The starting design is a 92-residue minibinder that lies with its third helix against SarZ, a helix-turn-helix transcriptional regulator from Lebetimonas.

Target sequence: MNLDIESFISLKLSNTLNTMRKVFNKAILEYDISSEQYIVLKLINEKKLTPTKIADILNKDKAAITRFINALEHKKLIKKENFIDKRSYKIVITEKGKTVLKDIDNIVLKFRKKIEKNISKEKIECLFEVLAKIEKIMKD

Starting design: SEDEEEFRRAVRDALDRYGGFDADHIEGLARFAEEIDRLYEKAVRRGDERIAERLDRILFYATDAIDFHPISPELTRRRIEGAVEEAEELAA

Co-folded model of the target and the binder:
Amino acid sequence: MNLDIESFISLKLSNTLNTMRKVFNKAILEYDISSEQYIVLKLINEKKLTPTKIADILNKDKAAITRFINALEHKKLIKKENFIDKRSYKIVITEKGKTVLKDIDNIVLKFRKKIEKNISKEKIECLFEVLAKIEKIMKD
Amino acid sequence: SEDEEEFRRAVRDALDRYGGFDADHIEGLARFAEEIDRLYEKAVRRGDERIAERLDRILFYATDAIDFHPISPELTRRRIEGAVEEAEELAA
């Protein structure tokens, strides 16, 4: 059996993600937001989630998600709405947050078009299917 | 107040112990942020809302600096300056 490091799926995924994040973070730097903060902001806009649920979706510990949420709040991109129980709060996007999200979404679309111009739709769909299967296999 | 003085001394101690950080030497900042986080949780448990709010601002600057450290030296430096300024003001 050949267990070369070049055959590690996890290393290929990590290197690809790190490359994409570096380029993307540079492109959105003017908005005072990181790619990870953007992803959290996008989830908040699409769904009404608790920090615990966001952590589950992103496969990150709750402390990291809490820090991203606090950063977004300090940047005025979201606001926290307290309910009767302080352990449970609602997070909503602000108008500034919607504007920033729209602008960054346009940048994401440009990168996506660049990828789709150079890689066929069939291959991209296959990639998504393979990634979903790997994720399911590792959870089992 | 006595509670405010306790937190003032604790923040001063944290600055003295861990305050040698800058954009090129981020390790101390992480330890400083951990200590500020402990103080923040203590302030929240005691109901010291004003102190908790000030500690939260320090924590925001420190943790955002850590997040931007691999991205932008300039933003990292500005966030570190914010963390130190807020901490010095609280500890004064």
């Amino acid at each position: 059996m050949n267990l070369d490091i070049e055959s590690f799926i996890s290393l290929k995924l990590s290197n690809t993600l790190n490359t994409m994040r570096k380029v993307f973070n540079k492109a959105i730097l003017e908005y005072d937001i990181s790619s990870e903060q953007y992803i959290v902001l996008k989830l908040i806009n699409e769904k009404k989630l608790t920090p615990t649920k966001i952590a589950d979706i992103l496969n990150k510990d709750k402390a990291a998600i809490t820090r991203f949420i606090n950063a977004l709040e300090h940047k005025k991109l979201i606001k926290k709405e307290n309910f009767i129980d302080k352990r449970s709060y609602k997070i909503v996007i602000t108008e500034k947050g919607k504007t920033v999200l729209k602008d960054i979404d346009n940048i994401v679309l440009k990168f996506r078009k660049k990828i789709e111009k150079n890689i066929s739709k069939e291959k991209i769909e296959c990639l998504f299917e393979v990634l979903a299967k790997i994720e399911k296999i590792m959870k089992d | 107040s006595e509670d405010e003085e306790e937190f003032r001394r604790a923040v001063r101690d944290a600055l003295d112990r861990y305050g040698g950080f800058d954009a090129d030497h981020i390790e101390g900042l992480a330890r400083f942020a951990e200590e500020i986080d402990r103080l923040y949780e203590k302030a929240v448990r005691r109901g010291d809302e004003r102190i908790a709010e000030r500690l939260d601002r320090i924590l925001f600057y420190a943790t955002d600096a850590i997040d931007f450290h691999p991205i932008s030296p300039e933003l990292t430096r500005r966030r570190i300056e914010g963390a130190v300024e807020e901490a010095e003001e609280l500890a004064a």

Along helix 3, binder D56, F60, T63 and D64 meet target H74, A71, R67, K75 and Q37. Farther on, binder F68, I71, S72 and L75 rest against target N25, L29 and I33, while binder R79 forms a salt bridge with target D32. All structures here are computed, and every verdict on binding is drawn from those models rather than from measurement.

Each variant makes one or two swaps in the binder and is compared with the template, the best design so far.

## Variant 1: R57T+F68L

Problem: Binder R57 grazes target H74, and binder F68 packs against target L29 and I33. What does R57T+F68L do?

Solution: Predicted affinity decreases, and the model cannot place the binder reliably. Leucine may cover the hydrophobic patch less well than a ring, but the two swaps cannot be judged separately.

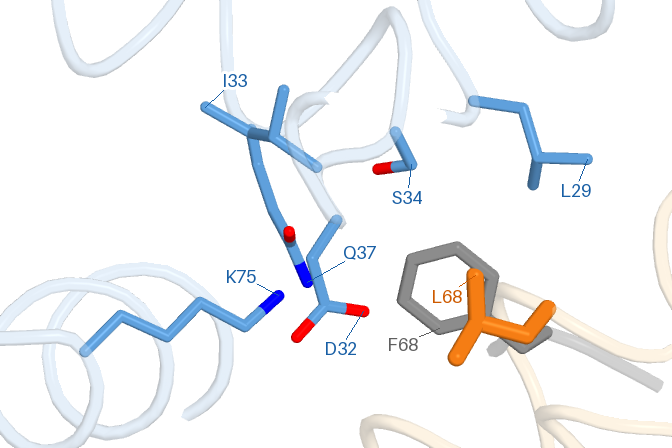
F68L near target L29 and I33, with the old side chain gray, the new one orange and target residues blue. Only one of the repeated predictions is pictured each time, with dashes for its possible hydrogen bonds; the text counts only contacts that most of the models share.

## Variant 2: R31N+T63S

Problem: Binder R31, in helix 2, has no lasting target contact, while binder T63 leans on target R67. How does R31N+T63S fare?

Solution: It is expected to be a weaker binder, with no dependable docking. Serine lacks threonine's methyl group, which could cost packing, though R31N may contribute too.

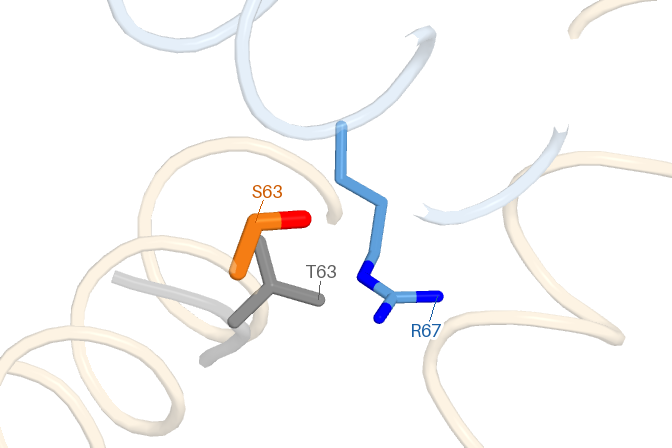
T63S beside target R67.

## Variant 3: I71V

Problem: Binder I71, at the end of helix 3, packs against target N25. What happens when I71V removes one carbon?

Solution: Predicted affinity falls, and the binder's position becomes uncertain. Valine keeps the branching of isoleucine but may be too short to reach the target.

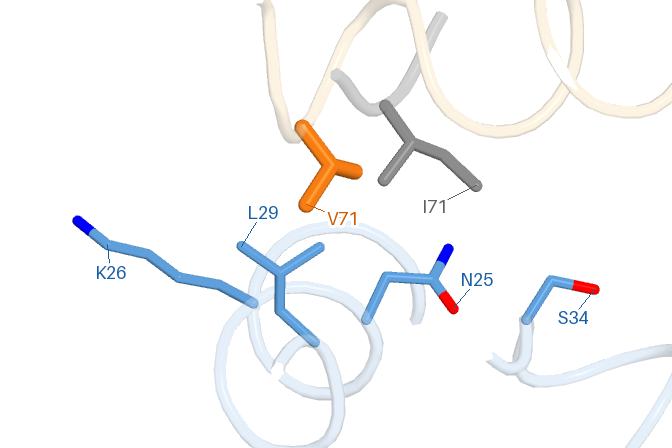
I71V with target N25, K26, L29 and S34.

## Variant 4: D56L

Problem: Binder D56 hydrogen-bonds to target H74. What follows from D56L, which puts a hydrocarbon of similar size there?

Solution: A weaker binder is predicted, and no trustworthy arrangement emerges. Leucine cannot hydrogen-bond through its side chain, so the histidine probably loses a useful partner.

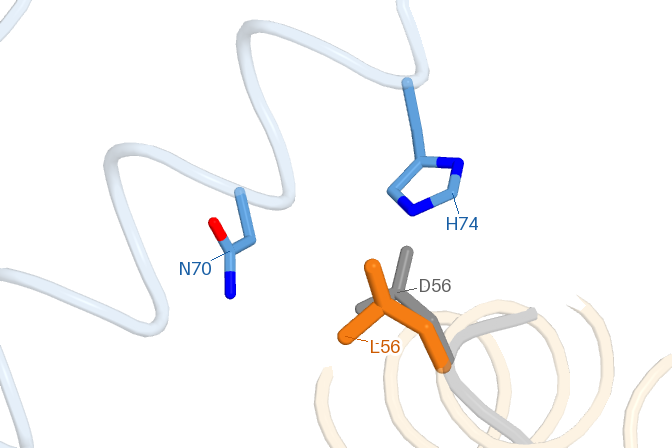
D56L near target N70 and H74, with the variant overlaid on the template's pose.

## Variant 5: L75K

Problem: Binder L75, in helix 4, packs against target L29, near the target's D32 loop. What does the positive charge of L75K do?

Solution: Predicted affinity increases, and this becomes the template. The lysine still packs against target L29 and adds a salt bridge to target D32. Its carbon chain likely stands in for leucine while its tip pairs with the acid. Elsewhere, binder I71 gains contact with target S34, and binder D64 no longer sits close to the like charge of target D32.

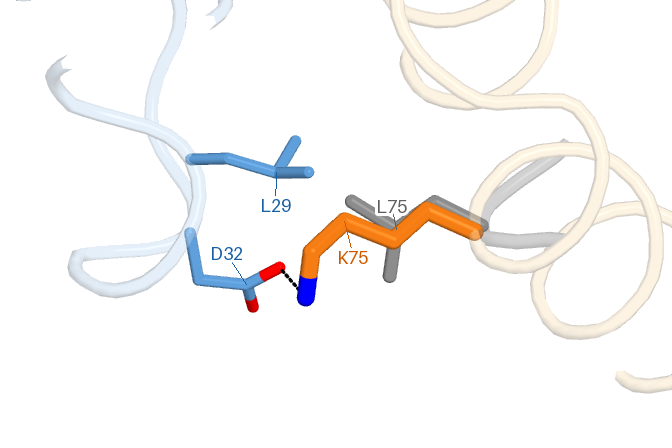
L75K with target L29 and D32.

## Variant 6: D64I+K75E

Problem: Binder D64 hydrogen-bonds to target Q37 and forms a salt bridge with target K75. The binder's own K75 touches target L29 and pairs with target D32. What comes of D64I+K75E?

Solution: Predicted affinity decreases sharply, and the complex cannot be modelled with confidence. Isoleucine can make neither of aspartate's polar links, and glutamate would face target D32 with the same charge. Either could account for the drop.

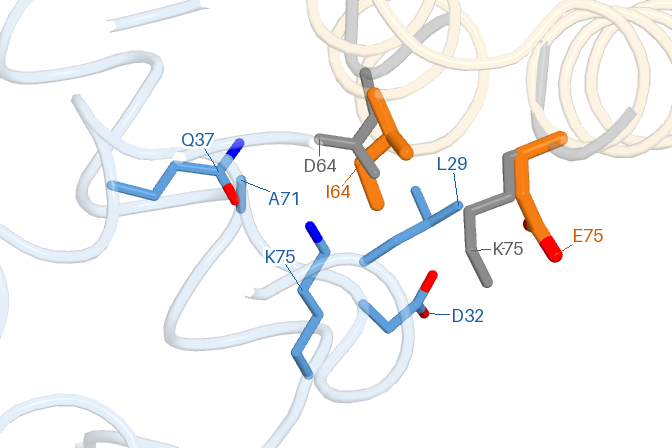
D64I+K75E overlaid on the template's pose, near target L29, D32, Q37 and K75.

## Variant 7: F60I

Problem: Binder F60 lies against target A71, H74 and K75. How does F60I, hydrophobic but without a ring, compare?

Solution: It is expected to be a much weaker binder, and its placement is unreliable. A broad, flat ring probably spans these residues in a way that a compact, branched side chain cannot.

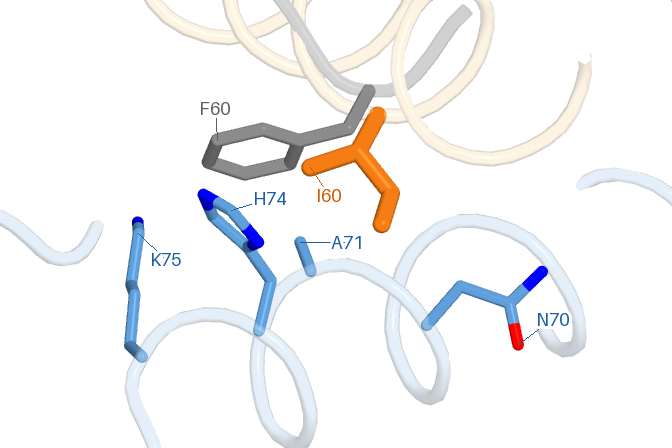
F60I with target N70, A71, H74 and K75.

## Variant 8: I71F

Problem: Binder I71 now touches target N25 and S34. What does the larger side chain of I71F bring?

Solution: Predicted affinity goes down. Phenylalanine touches the same two residues, while binder D67 now packs against target F68 and lies near the like charge of target E36. The ring may shift the helix unfavorably, but the contacts give no clear cause.

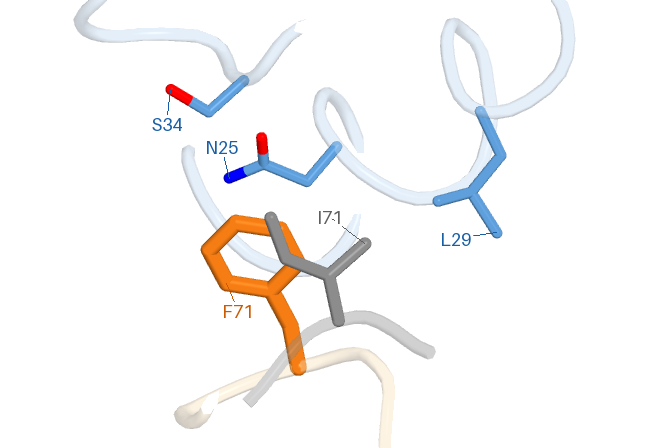
I71F with target N25, L29 and S34.

## Variant 9: I71L

Problem: I71L keeps the size of the binder side chain touching target N25 and S34 but moves its branch point. Does that matter?

Solution: A far weaker binder is predicted, with no settled docking. Since smaller, larger and equal-sized replacements all lose ground, the site seems to need isoleucine's particular combination of length and shape.

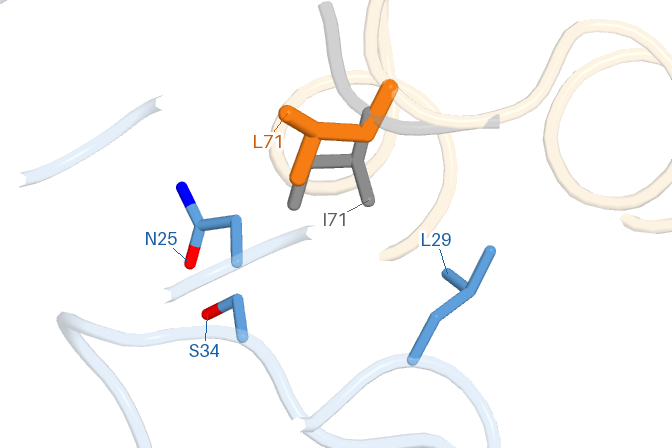
I71L with target N25, L29 and S34.

## Variant 10: D67E

Problem: In the template, binder D67, on helix 3, hydrogen-bonds to target Q37. What happens when D67E lengthens it by one carbon?

Solution: The variant is expected to be a stronger binder and is carried forward. Glutamate gives up the bond to target Q37, hydrogen-bonds to target S34, and packs against both S34 and target F68. The added reach apparently outweighs lying near the negative charge of target E36.

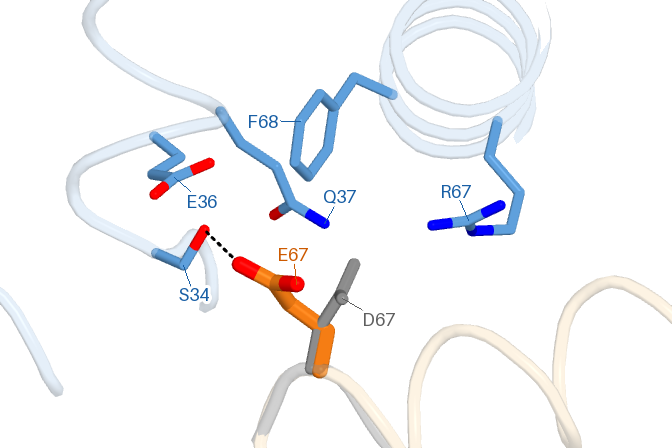
D67E among target S34, E36, Q37, R67 and F68.

## Variant 11: F60Y

Problem: F60Y adds a hydroxyl to the binder ring that rests on target A71, H74 and K75. What is the effect?

Solution: Predicted affinity is essentially unchanged, so the template keeps phenylalanine. Tyrosine packs against the same residues and adds no hydrogen bond to the target. Together with F60I, this suggests that the ring is what counts.

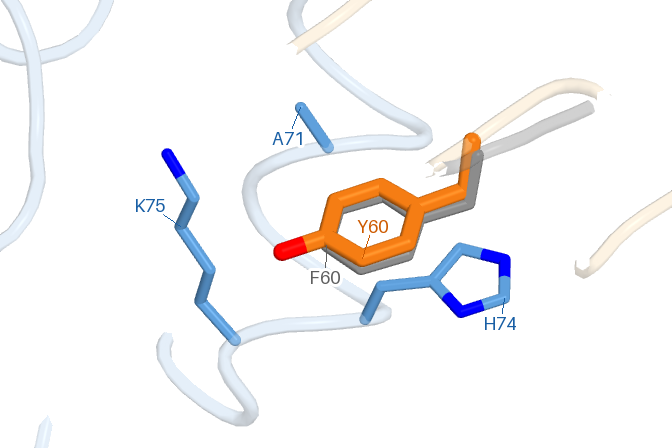
F60Y with target A71, H74 and K75.

## Variant 12: E67Q

Problem: Binder E67 hydrogen-bonds to target S34, packs against S34 and target F68, and sits near the acidic target E36. What does removing its charge with E67Q do?

Solution: Predicted affinity decreases. Glutamine keeps those contacts and even replaces the like-charge pairing with a hydrogen bond to target E36, so the contacts do not explain the loss. A tidier-looking interface need not be predicted to bind better.

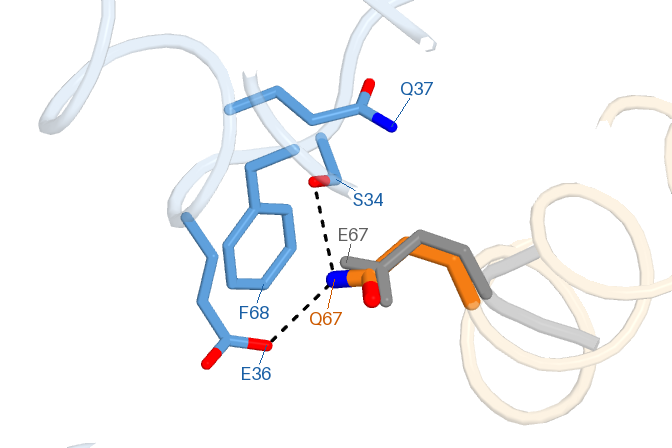
E67Q with target S34, E36, Q37 and F68.

## Variant 13: Y40K+L59F

Problem: Neither binder Y40, in helix 2, nor binder L59, in helix 3, touches the target consistently. What does Y40K+L59F change?

Solution: Predicted affinity rises, making this the new template. Binder K40 stays clear of the target, while binder F59 packs against target R67. Aromatic rings suit arginine's long chain and flat, charged end, which offers a plausible reason, but neither swap is tested alone.

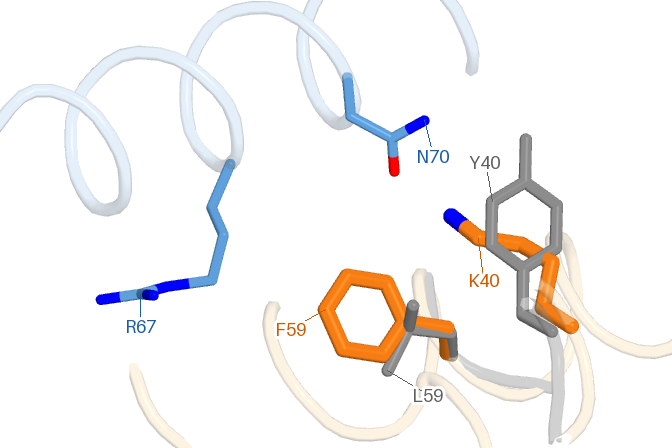
L59F+Y40K, with target R67 and N70.

## Variant 14: R31K+I66V

Problem: Binder R31, in helix 2, and I66, in helix 3, make no regular contact with the target. How does R31K+I66V turn out?

Solution: It is expected to bind about as well as the template, which stays. Neither new residue engages the target, and both resemble those they replace, which probably explains the tolerance.

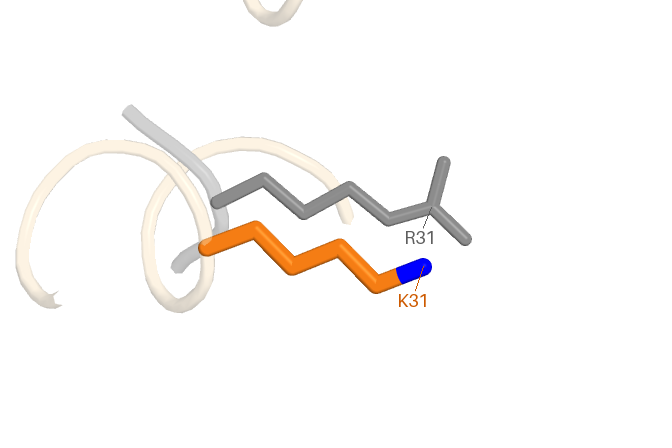
R31K, with no target residue near enough to draw.

## Variant 15: E34D

Problem: Binder E34, in helix 2, has no steady partner on the target. What does shortening it with E34D do?

Solution: Predicted affinity holds about level, and the swap is not kept. Aspartate preserves the charge and likewise stays out of the interface, so the target presumably sees little difference.

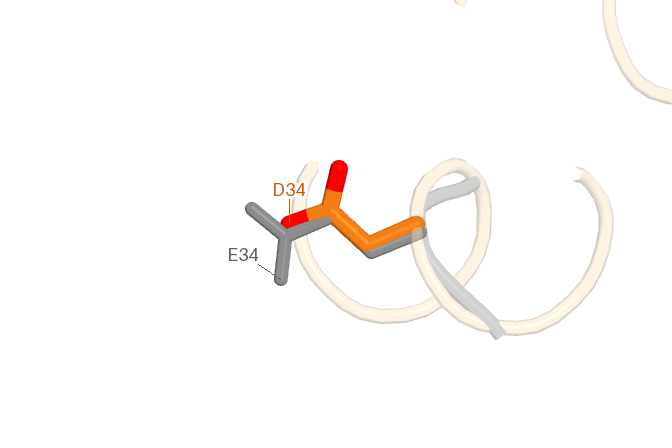
E34D, with no target residue in drawing range.

## Variant 16: F60L+F68W

Problem: Binder F60 covers target A71, H74 and K75, and binder F68 now packs against target D32 and I33. What results from F60L+F68W?

Solution: Predicted affinity drops steeply, and the model finds no convincing placement. Losing the ring at binder position 60 fits the F60I result. Tryptophan might also crowd the target loop, but its own effect is unknown.

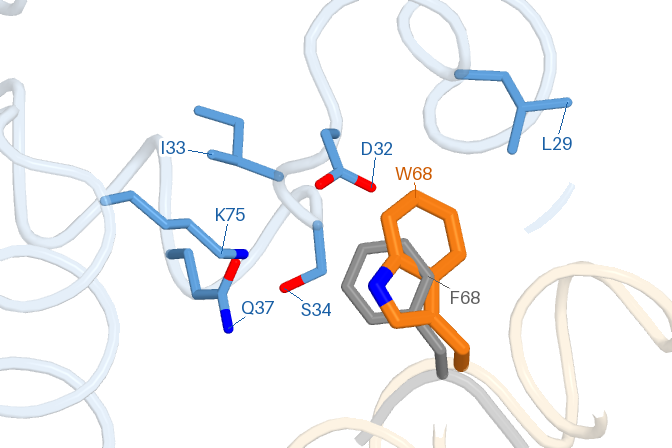
F68W near target L29, D32, I33, S34, Q37 and K75.

## What the target wants

The best design is variant 13, which carries Y40K+L59F+D67E+L75K. It is expected to be a much stronger binder than the starting design, and its interface is modelled with confidence.

Final design: SEDEEEFRRAVRDALDRYGGFDADHIEGLARFAEEIDRLKEKAVRRGDERIAERLDRIFFYATDAIEFHPISPEKTRRRIEGAVEEAEELAA

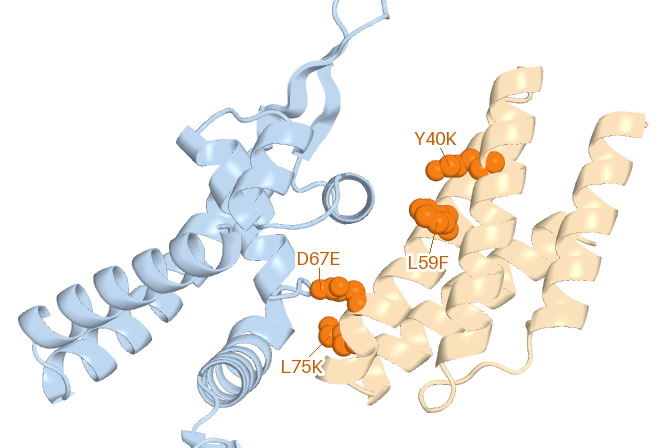
The whole final complex, with the target pale blue, the binder pale orange and side chains that differ from the start as orange spheres.

The predictions favor a binder whose helix 3 mixes well-fitted hydrophobic side chains with acids. Binder position 60 wants an aromatic ring, phenylalanine or tyrosine, over target A71, H74 and K75. Position 71 wants isoleucine against target N25 and S34. Binder F59 and T63 against target R67, and binder F68 against the target's D32 and I33, are worth keeping, though the evidence comes only from paired swaps.

Among the binder's polar positions, the models favor aspartate at 56, bonded to target N70 and H74, and glutamate at 67, reaching target S34. Binder D64 links to target Q37 and K75, though it too is never changed alone. On helix 4, lysine at binder position 75 lies against target L29 and joins binder R79 in pairing with target D32.

The predictions argue against aliphatic replacements for the ring at binder position 60, valine, leucine or phenylalanine at 71, and leucine at 56 or glutamine at 67. An acid facing target D32 is also likely a poor choice. Conservative swaps away from the interface make little predicted difference.